# Shaping a minibinder for a DUF3859 protein

The target is a DUF3859 domain-containing protein from Persicobacter.

Target sequence: MARKKKTAEVQMINYGEYEKWDREQLSLPDFKKLTDRVPAELDREFGYVLKISKGKGKRITFRIEHPGVKDEAGRVRPPFTGEVPINKNEYLFYLGDSVFGPTIEDKIGPWRMVTYIDGEQVADKTIYVDPV

Starting binder: MSEFEKKLEEFLRKVFSSDPGLGKAGLDVYYVKKKNEVYLRFRGVFIDDKDPEEVRKAIARIRKELKKYIGKVSSEEFNEIAEKVKEELRKERQ

Folding the sequences together gives this model.
Amino acid sequence: MARKKKTAEVQMINYGEYEKWDREQLSLPDFKKLTDRVPAELDREFGYVLKISKGKGKRITFRIEHPGVKDEAGRVRPPFTGEVPINKNEYLFYLGDSVFGPTIEDKIGPWRMVTYIDGEQVADKTIYVDPV
Amino acid sequence: MSEFEKKLEEFLRKVFSSDPGLGKAGLDVYYVKKKNEVYLRFRGVFIDDKDPEEVRKAIARIRKELKKYIGKVSSEEFNEIAEKVKEELRKERQ
């Protein structure tokens, strides 16, 4: 009897605000609190953690629709995107961003964070960065 | 397009298409002229706690290579190339 390939299983473990994250360590940030809002203060970290099961051999893609982050020339940048192949059947994936410099004003507003596995949407969460 | 700009484009295409061990998800690269520095910023990560040192070493190598273009490529051109490469890779994957 032939077995059909299993579909990846996704659980959002937490979302909201995380502790300041050292991106060079590339470990998961420590969860701070469940919220859909963070203040517009430098280095505030926000996003979500997904537990992905049965995903080996599949590909994560994601999109972050930011509120109008600008390049050095003052032009609004396109949505931030990326992709990651999945090499384990049990794994945690963090997707997030922070209030980063040099200008804080262009980080204020909605940050919609969408994750896909092999083209199927598995997460869609918006975190709001509020003026202080 | 200058020889430095072509070399930068080739390198950034390699970086942005790397597997998670080298180009952890959502790597953004930009040059800030006021600081005369190149920054690397990850937005999403698929983390295997077993290899944090190898990822850190890969980031250091990428940063070191990109610093060679400071003073060779204007910040405007650097950033335009980075965005262009990311957009091209996104289209190739659709």

Every structure and binding outcome here is predicted by computation, not measured.

## Step 1: K24→Y, R41→W, I47→N, V73→I

Problem: Against the starting binder, our first reference, how do K24→Y, R41→W, I47→N and V73→I fare?

Solution: The variant scores far above it and becomes the reference. In the binder's loops, Y24 gains hydrophobic contact with target L26, N47 hydrogen-bonds to target L92's backbone, and I73 makes no lasting contact. On strand 2, W41 trades a salt bridge with target D97 for a hydrogen bond. No replacement can be credited alone.

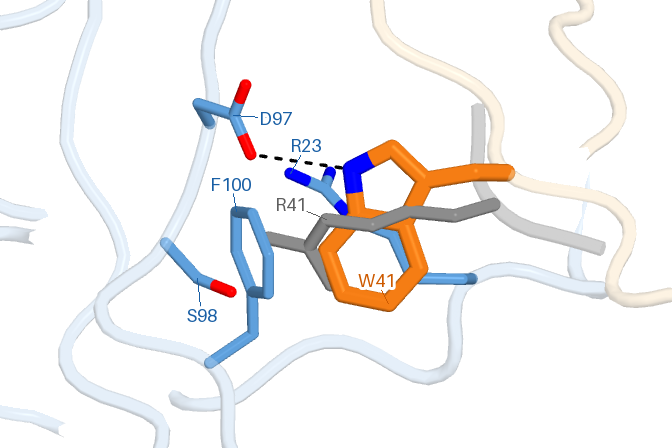
R41→W, old side chain gray and new orange, with target R23, D97, S98 and F100 in blue. Each close-up shows one of several predicted models, with close polar atoms joined by dashes; the text counts only contacts that most of the models share.

## Step 2: D28→E, G44→A, V45→P, F46→S

Problem: What follows from the strand replacements D28→E, G44→A, V45→P and F46→S?

Solution: Predicted binding is greatly reduced, and no reliable complex emerges. Binder V45 normally pairs with target Y94's backbone, while F46 rests against target V84, Y91 and F93. Proline lacks an amide hydrogen and serine is small and polar, so pairing and packing may both suffer.

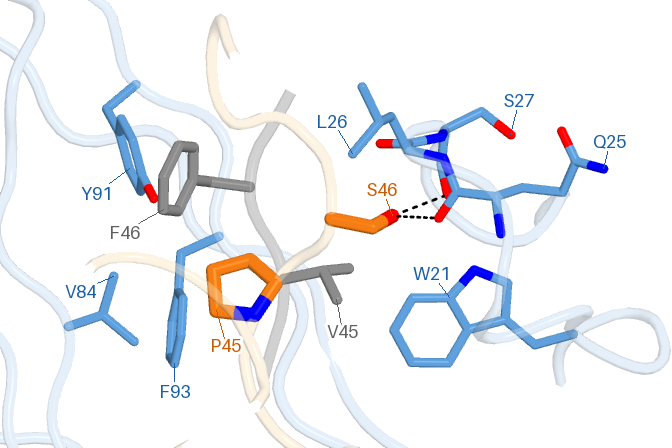
V45→P and F46→S near target W21, L26, V84, Y91 and F93.

## Step 3: K33→R, K34→Y

Problem: What do the loop replacements K33→R and K34→Y do?

Solution: The design scores far below the reference and cannot be placed with confidence. Both lysines use their backbones to hydrogen-bond to target E72, so the contacts do not explain why these side chains matter.

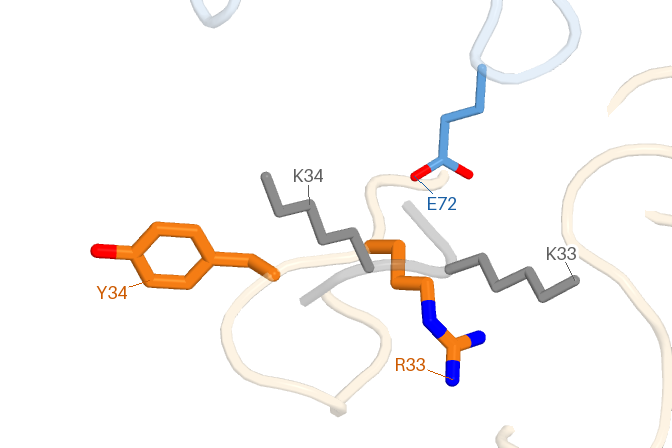
K33→R and K34→Y overlaid on the earlier pose, beside target E72.

## Step 4: A25→L, R43→I

Problem: How about A25→L in a loop with R43→I on strand 2?

Solution: Predicted binding falls sharply, leaving the pose uncertain. Binder R43 lies against target F62, I64 and F80 and forms a salt bridge with D97, which isoleucine cannot do. Leucine might also crowd target V84, which the small A25 touches.

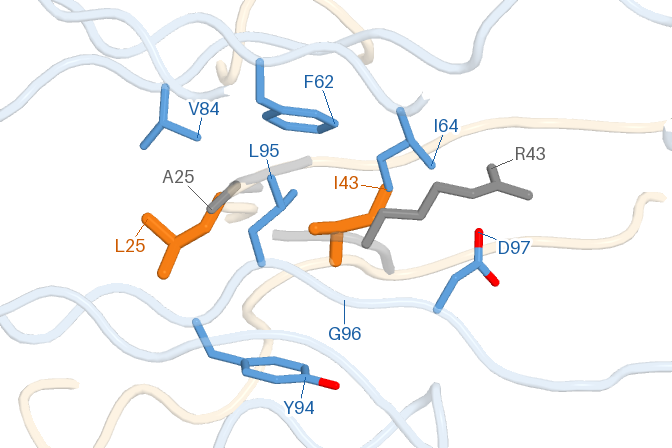
A25→L and R43→I on the earlier pose, with target F62, I64, V84 and D97.

## Step 5: D28→E, R93→F

Problem: Where do D28→E on strand 1 and R93→F on helix 3 lead?

Solution: They score far below the reference, without a dependable pose. Phenylalanine cannot keep R93's salt bridge to target E83, and the longer glutamate may misplace the bridge to target R77. Either could be responsible.

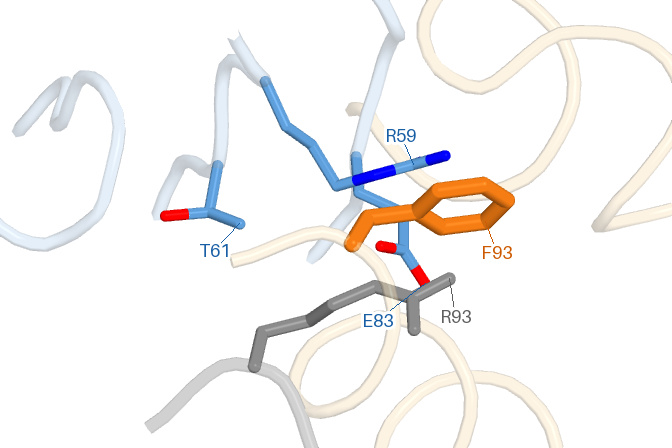
R93→F on the earlier pose, with target R59, T61 and E83.

## Step 6: E9→A, S18→D

Problem: What comes of E9→A in helix 1 and S18→D in the following loop?

Solution: Predicted binding is improved, and both join the reference. Position 9 has no stable target contact, and D18 touches target P85 as serine did. Binder K86 no longer sits near the like-charged target R77, but the contacts offer no clear cause.

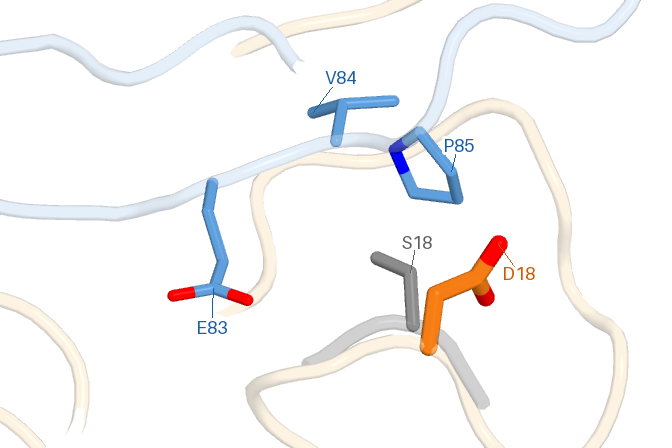
S18→D beside target E83, V84 and P85.

## Step 7: S17→K, V32→N, W41→R, V45→R

Problem: How does the binder respond to S17→K, V32→N, W41→R and V45→R?

Solution: It scores far below the reference. K17, ending helix 1, loses a backbone hydrogen bond to target R59. R45 keeps the strand pairing but brings a charge among target W21, L26 and L28, plausibly a poor match for these nonpolar neighbours.

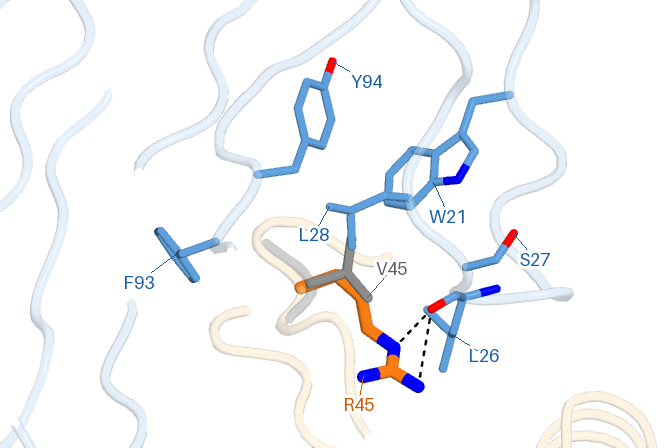
V45→R with target W21, L26, L28 and Y94.

## Step 8: S17→H, R43→N

Problem: What happens with S17→H and R43→N?

Solution: Predicted binding is much reduced. Binder N43 still touches target F62 but loses I64, F80, the G96 backbone pairing and the D97 salt bridge. Arginine's reach and charge probably both matter, although H17 also gives up the bond to target R59.

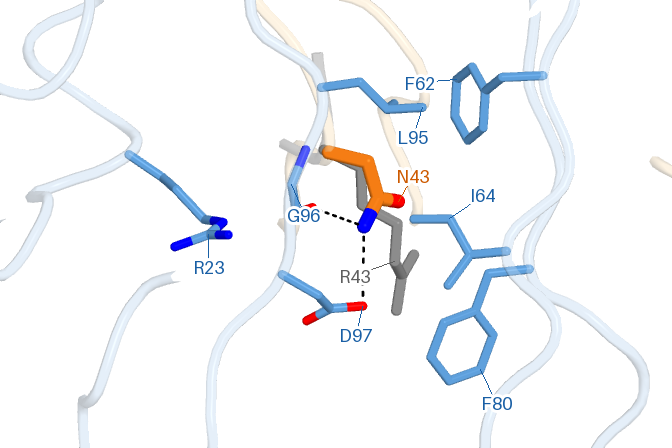
R43→N among target F62, I64, F80, G96 and D97.

## Step 9: W41→R, E76→S

Problem: What if W41→R accompanies E76→S on helix 3?

Solution: The pair scores below the reference. Binder R41 regains its salt bridge to target D97, while neutral S76 loses one to target R75. That loss may outweigh the gain, but the effects are not separated.

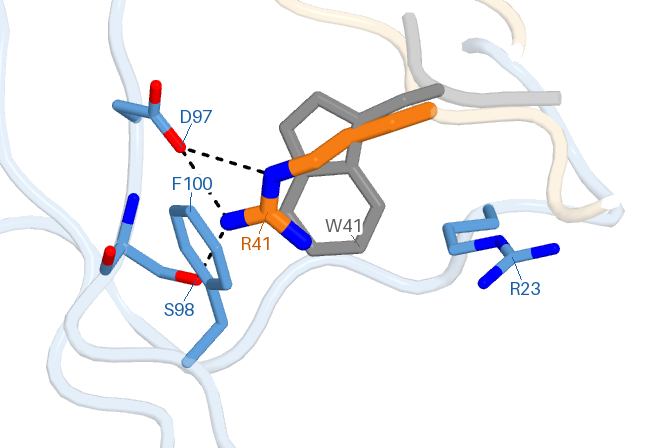
W41→R with target R23, D97, S98 and F100.

## Step 10: V32→H, R43→I

Problem: How do V32→H on strand 1 and R43→I compare with the reference?

Solution: They score far below it, with no trustworthy placement. Binder V32 only grazes target E72, so suspicion falls on R43 and its bridge to target D97. Each variant so far lacking this arginine does badly, though always with a second replacement.

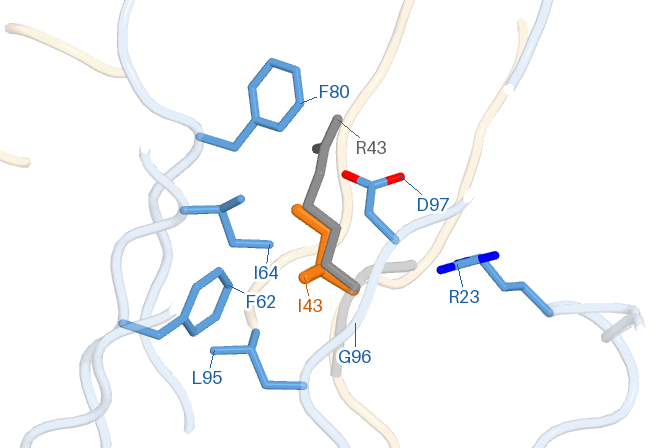
R43→I near target F62, I64, F80 and D97.

## Step 11: S17→K, D18→S, W41→R, V45→R

Problem: What should we expect from S17→K, D18→S, W41→R and V45→R?

Solution: Predicted binding drops steeply. Binder positions 17 and 18 let go of target R59 and P85, and R45 again meets a hydrophobic patch. With V32 intact, the resemblance to step 7 suggests trouble among the shared replacements.

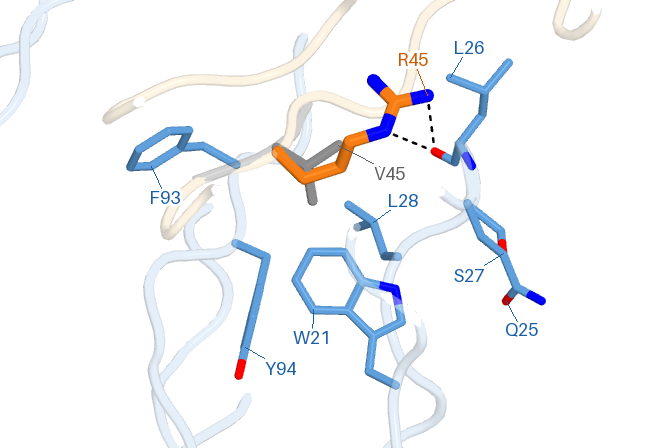
V45→R beside target W21, L26, L28 and Y94.

## Step 12: S17→K, W41→R, V45→L, N47→D

Problem: And if S17→K and W41→R come with V45→L and N47→D?

Solution: This variant also scores far below the reference. L45 stays hydrophobic and paired with target Y94, but D47 loses a side-chain hydrogen bond to target L92's backbone, presumably because aspartate cannot donate one. K17 again loses target R59, whose positive charge may repel it.

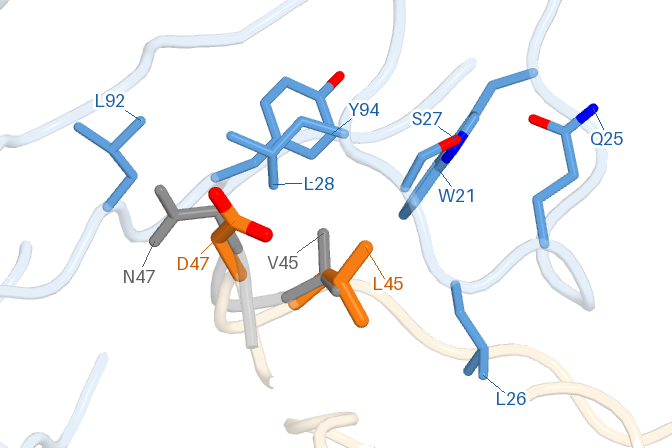
V45→L and N47→D with target W21, L26, L28, L92 and Y94.

## Step 13: W41→R, F46→L

Problem: What do W41→R and F46→L, both on strand 2, produce?

Solution: The design scores above the reference and takes its place. R41 bridges to target D97 and hydrogen-bonds to target S98. The smaller L46 keeps target V84, Y91 and F93 while releasing I60 and I86. Binder A25 now reaches target F62 and F93, and binder L22 meets target L26. Leucine may let that loop settle closer, though neither replacement is tested alone.

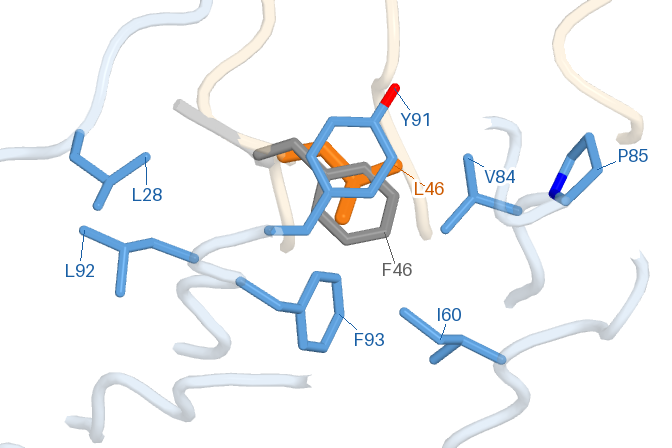
F46→L among target I60, V84, Y91 and F93.

## Step 14: L22→K, R41→T, I59→P, R93→K

Problem: What is the effect of L22→K, R41→T, I59→P and R93→K?

Solution: A large reduction in predicted binding follows. Short T41 loses target D97, S98 and F100, and K22 leaves target L26 for V84. K93 retains the bridge to target E83 but sheds contact with R59 and T61. Proline may also distort the binder's helix 2.

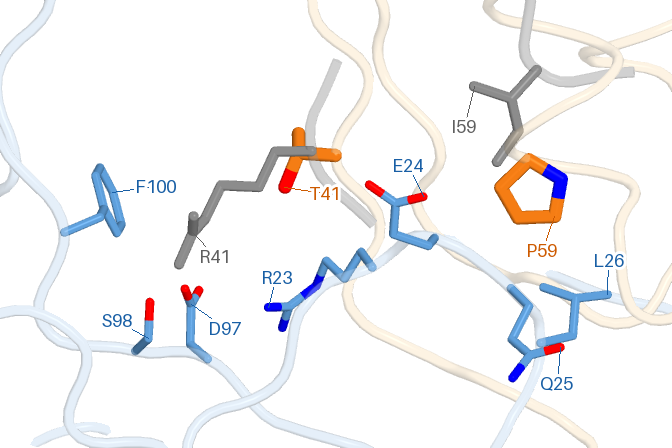
I59→P and R41→T with target R23, E24, L26 and D97.

## Step 15: F4→D, V45→P

Problem: How does F4→D in helix 1 fare alongside V45→P?

Solution: The result scores far below the reference, with no convincing pose. Proline probably disrupts pairing with target Y94, as suspected in step 2. Binder F4 makes no persistent target contact, but a charge there could destabilize the fold.

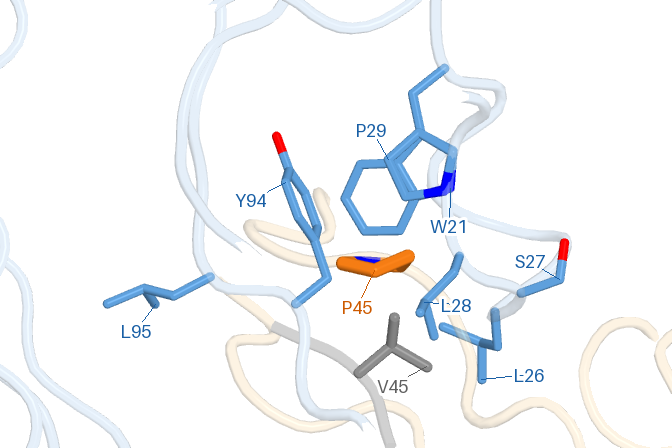
V45→P on the earlier pose, near target W21, L26, L28 and Y94.

## Step 16: V32→N, D48→P

Problem: What about V32→N with D48→P, in the loop after strand 2?

Solution: Predicted binding is strongly reduced. Binder D48 offers a salt bridge to target K88 and a hydrogen bond to target Y91, and proline supplies neither. Position 32 has little contact to lose, although nearby binder Y30 parts from target D71 and E72.

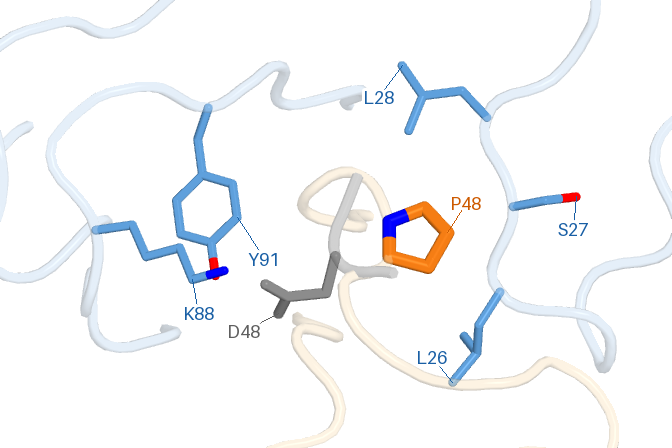
D48→P with target L26, S27, K88 and Y91.

## Step 17: Y24→F, A25→V, Y30→V, D48→Y

Problem: Where do Y24→F, A25→V, Y30→V and D48→Y leave the design?

Solution: It scores below the reference. F24 and V25 keep their partners, but V30 on strand 1 loses target D71 and E72. Y48 forfeits the bridge to target K88 while touching target N87 and Y91 and bonding to P85's backbone, perhaps a partial compensation.

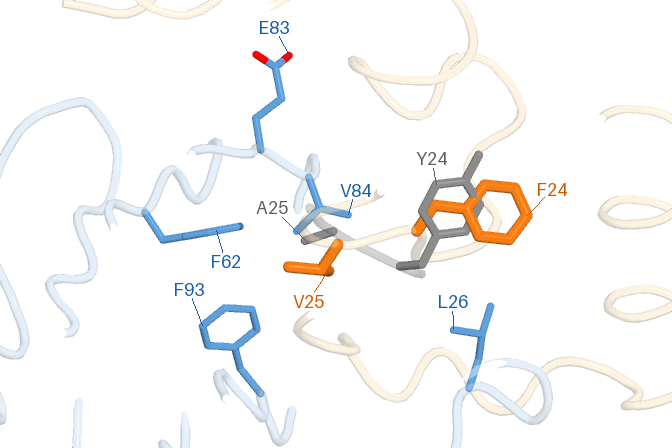
Y24→F and A25→V near target L26, F62, V84 and F93.

## Step 18: R41→K, L46→F

Problem: What do the conservative replacements R41→K and L46→F bring?

Solution: Predicted binding is reduced. K41 keeps the links to target D97 and S98 but no longer lies against R23 and F100, which may prefer arginine's flat end. F46 recovers target I60 and I86, so broader contact at one position does not guarantee improvement.

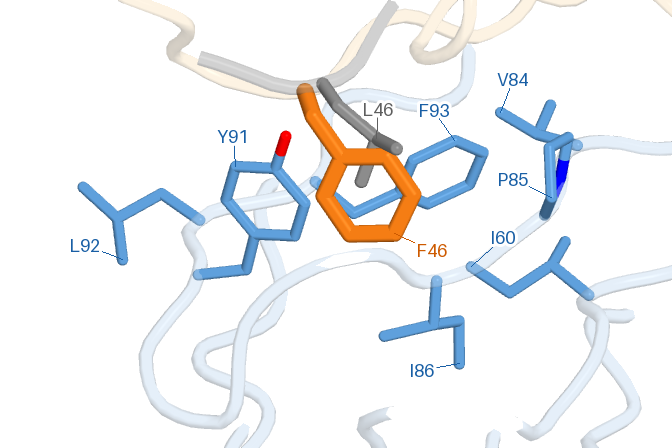
L46→F among target I60, V84, I86, Y91 and F93.

## Step 19: F16→H, D48→F

Problem: What results from F16→H in helix 1 with D48→F?

Solution: The variant scores far below the reference. F48 touches target L26 instead of K88 and Y91, again suggesting that aspartate's polar bonds matter. F16 scarcely meets the target, but its replacement might disturb the binder's own packing.

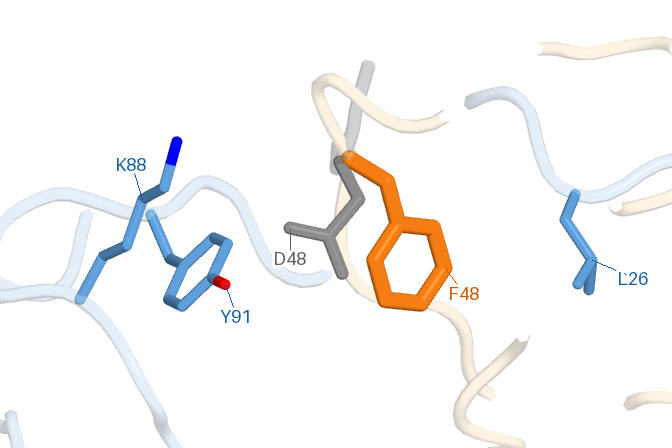
D48→F with target L26, K88 and Y91.

## What this target wants

The best design comes from step 13 and scores far above the start, with a confidently predicted interface. It carries E9→A, S18→D, K24→Y, F46→L, I47→N and V73→I, with position 41 back to arginine.

Final binder: MSEFEKKLAEFLRKVFSDDPGLGYAGLDVYYVKKKNEVYLRFRGVLNDDKDPEEVRKAIARIRKELKKYIGKISSEEFNEIAEKVKEELRKERQ

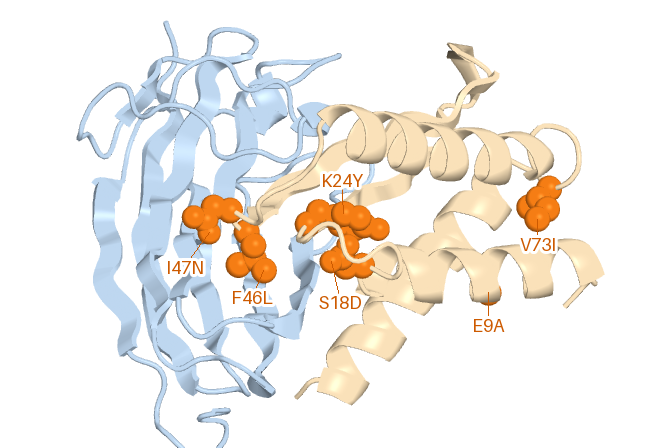
The final complex, target pale blue and binder pale orange, with side chains changed from the start as orange spheres.

The predictions favor an interface built around binder strand 2, with positions 43, 45 and 47 pairing with the backbones of target G96, Y94 and L92. Arginines at 41 and 43 suit target D97, valine at 45 suits target W21, L26 and L28, and leucine at 46 suits target V84, Y91 and F93. The next loop does best with a hydrogen-bond donor at 47 and aspartate at 48, facing target K88.

Around this core, the predictions favor an aromatic ring at binder position 24, a small residue at 25, tyrosine at 30, and complementary charges at D28 and R93. They disfavor proline at 45, 48 or 59, arginine at 45, serine at 46, lysine or histidine at 17, and losing R43 or the K33 and K34 pair. Because replacements always come in groups, each preference remains an inference.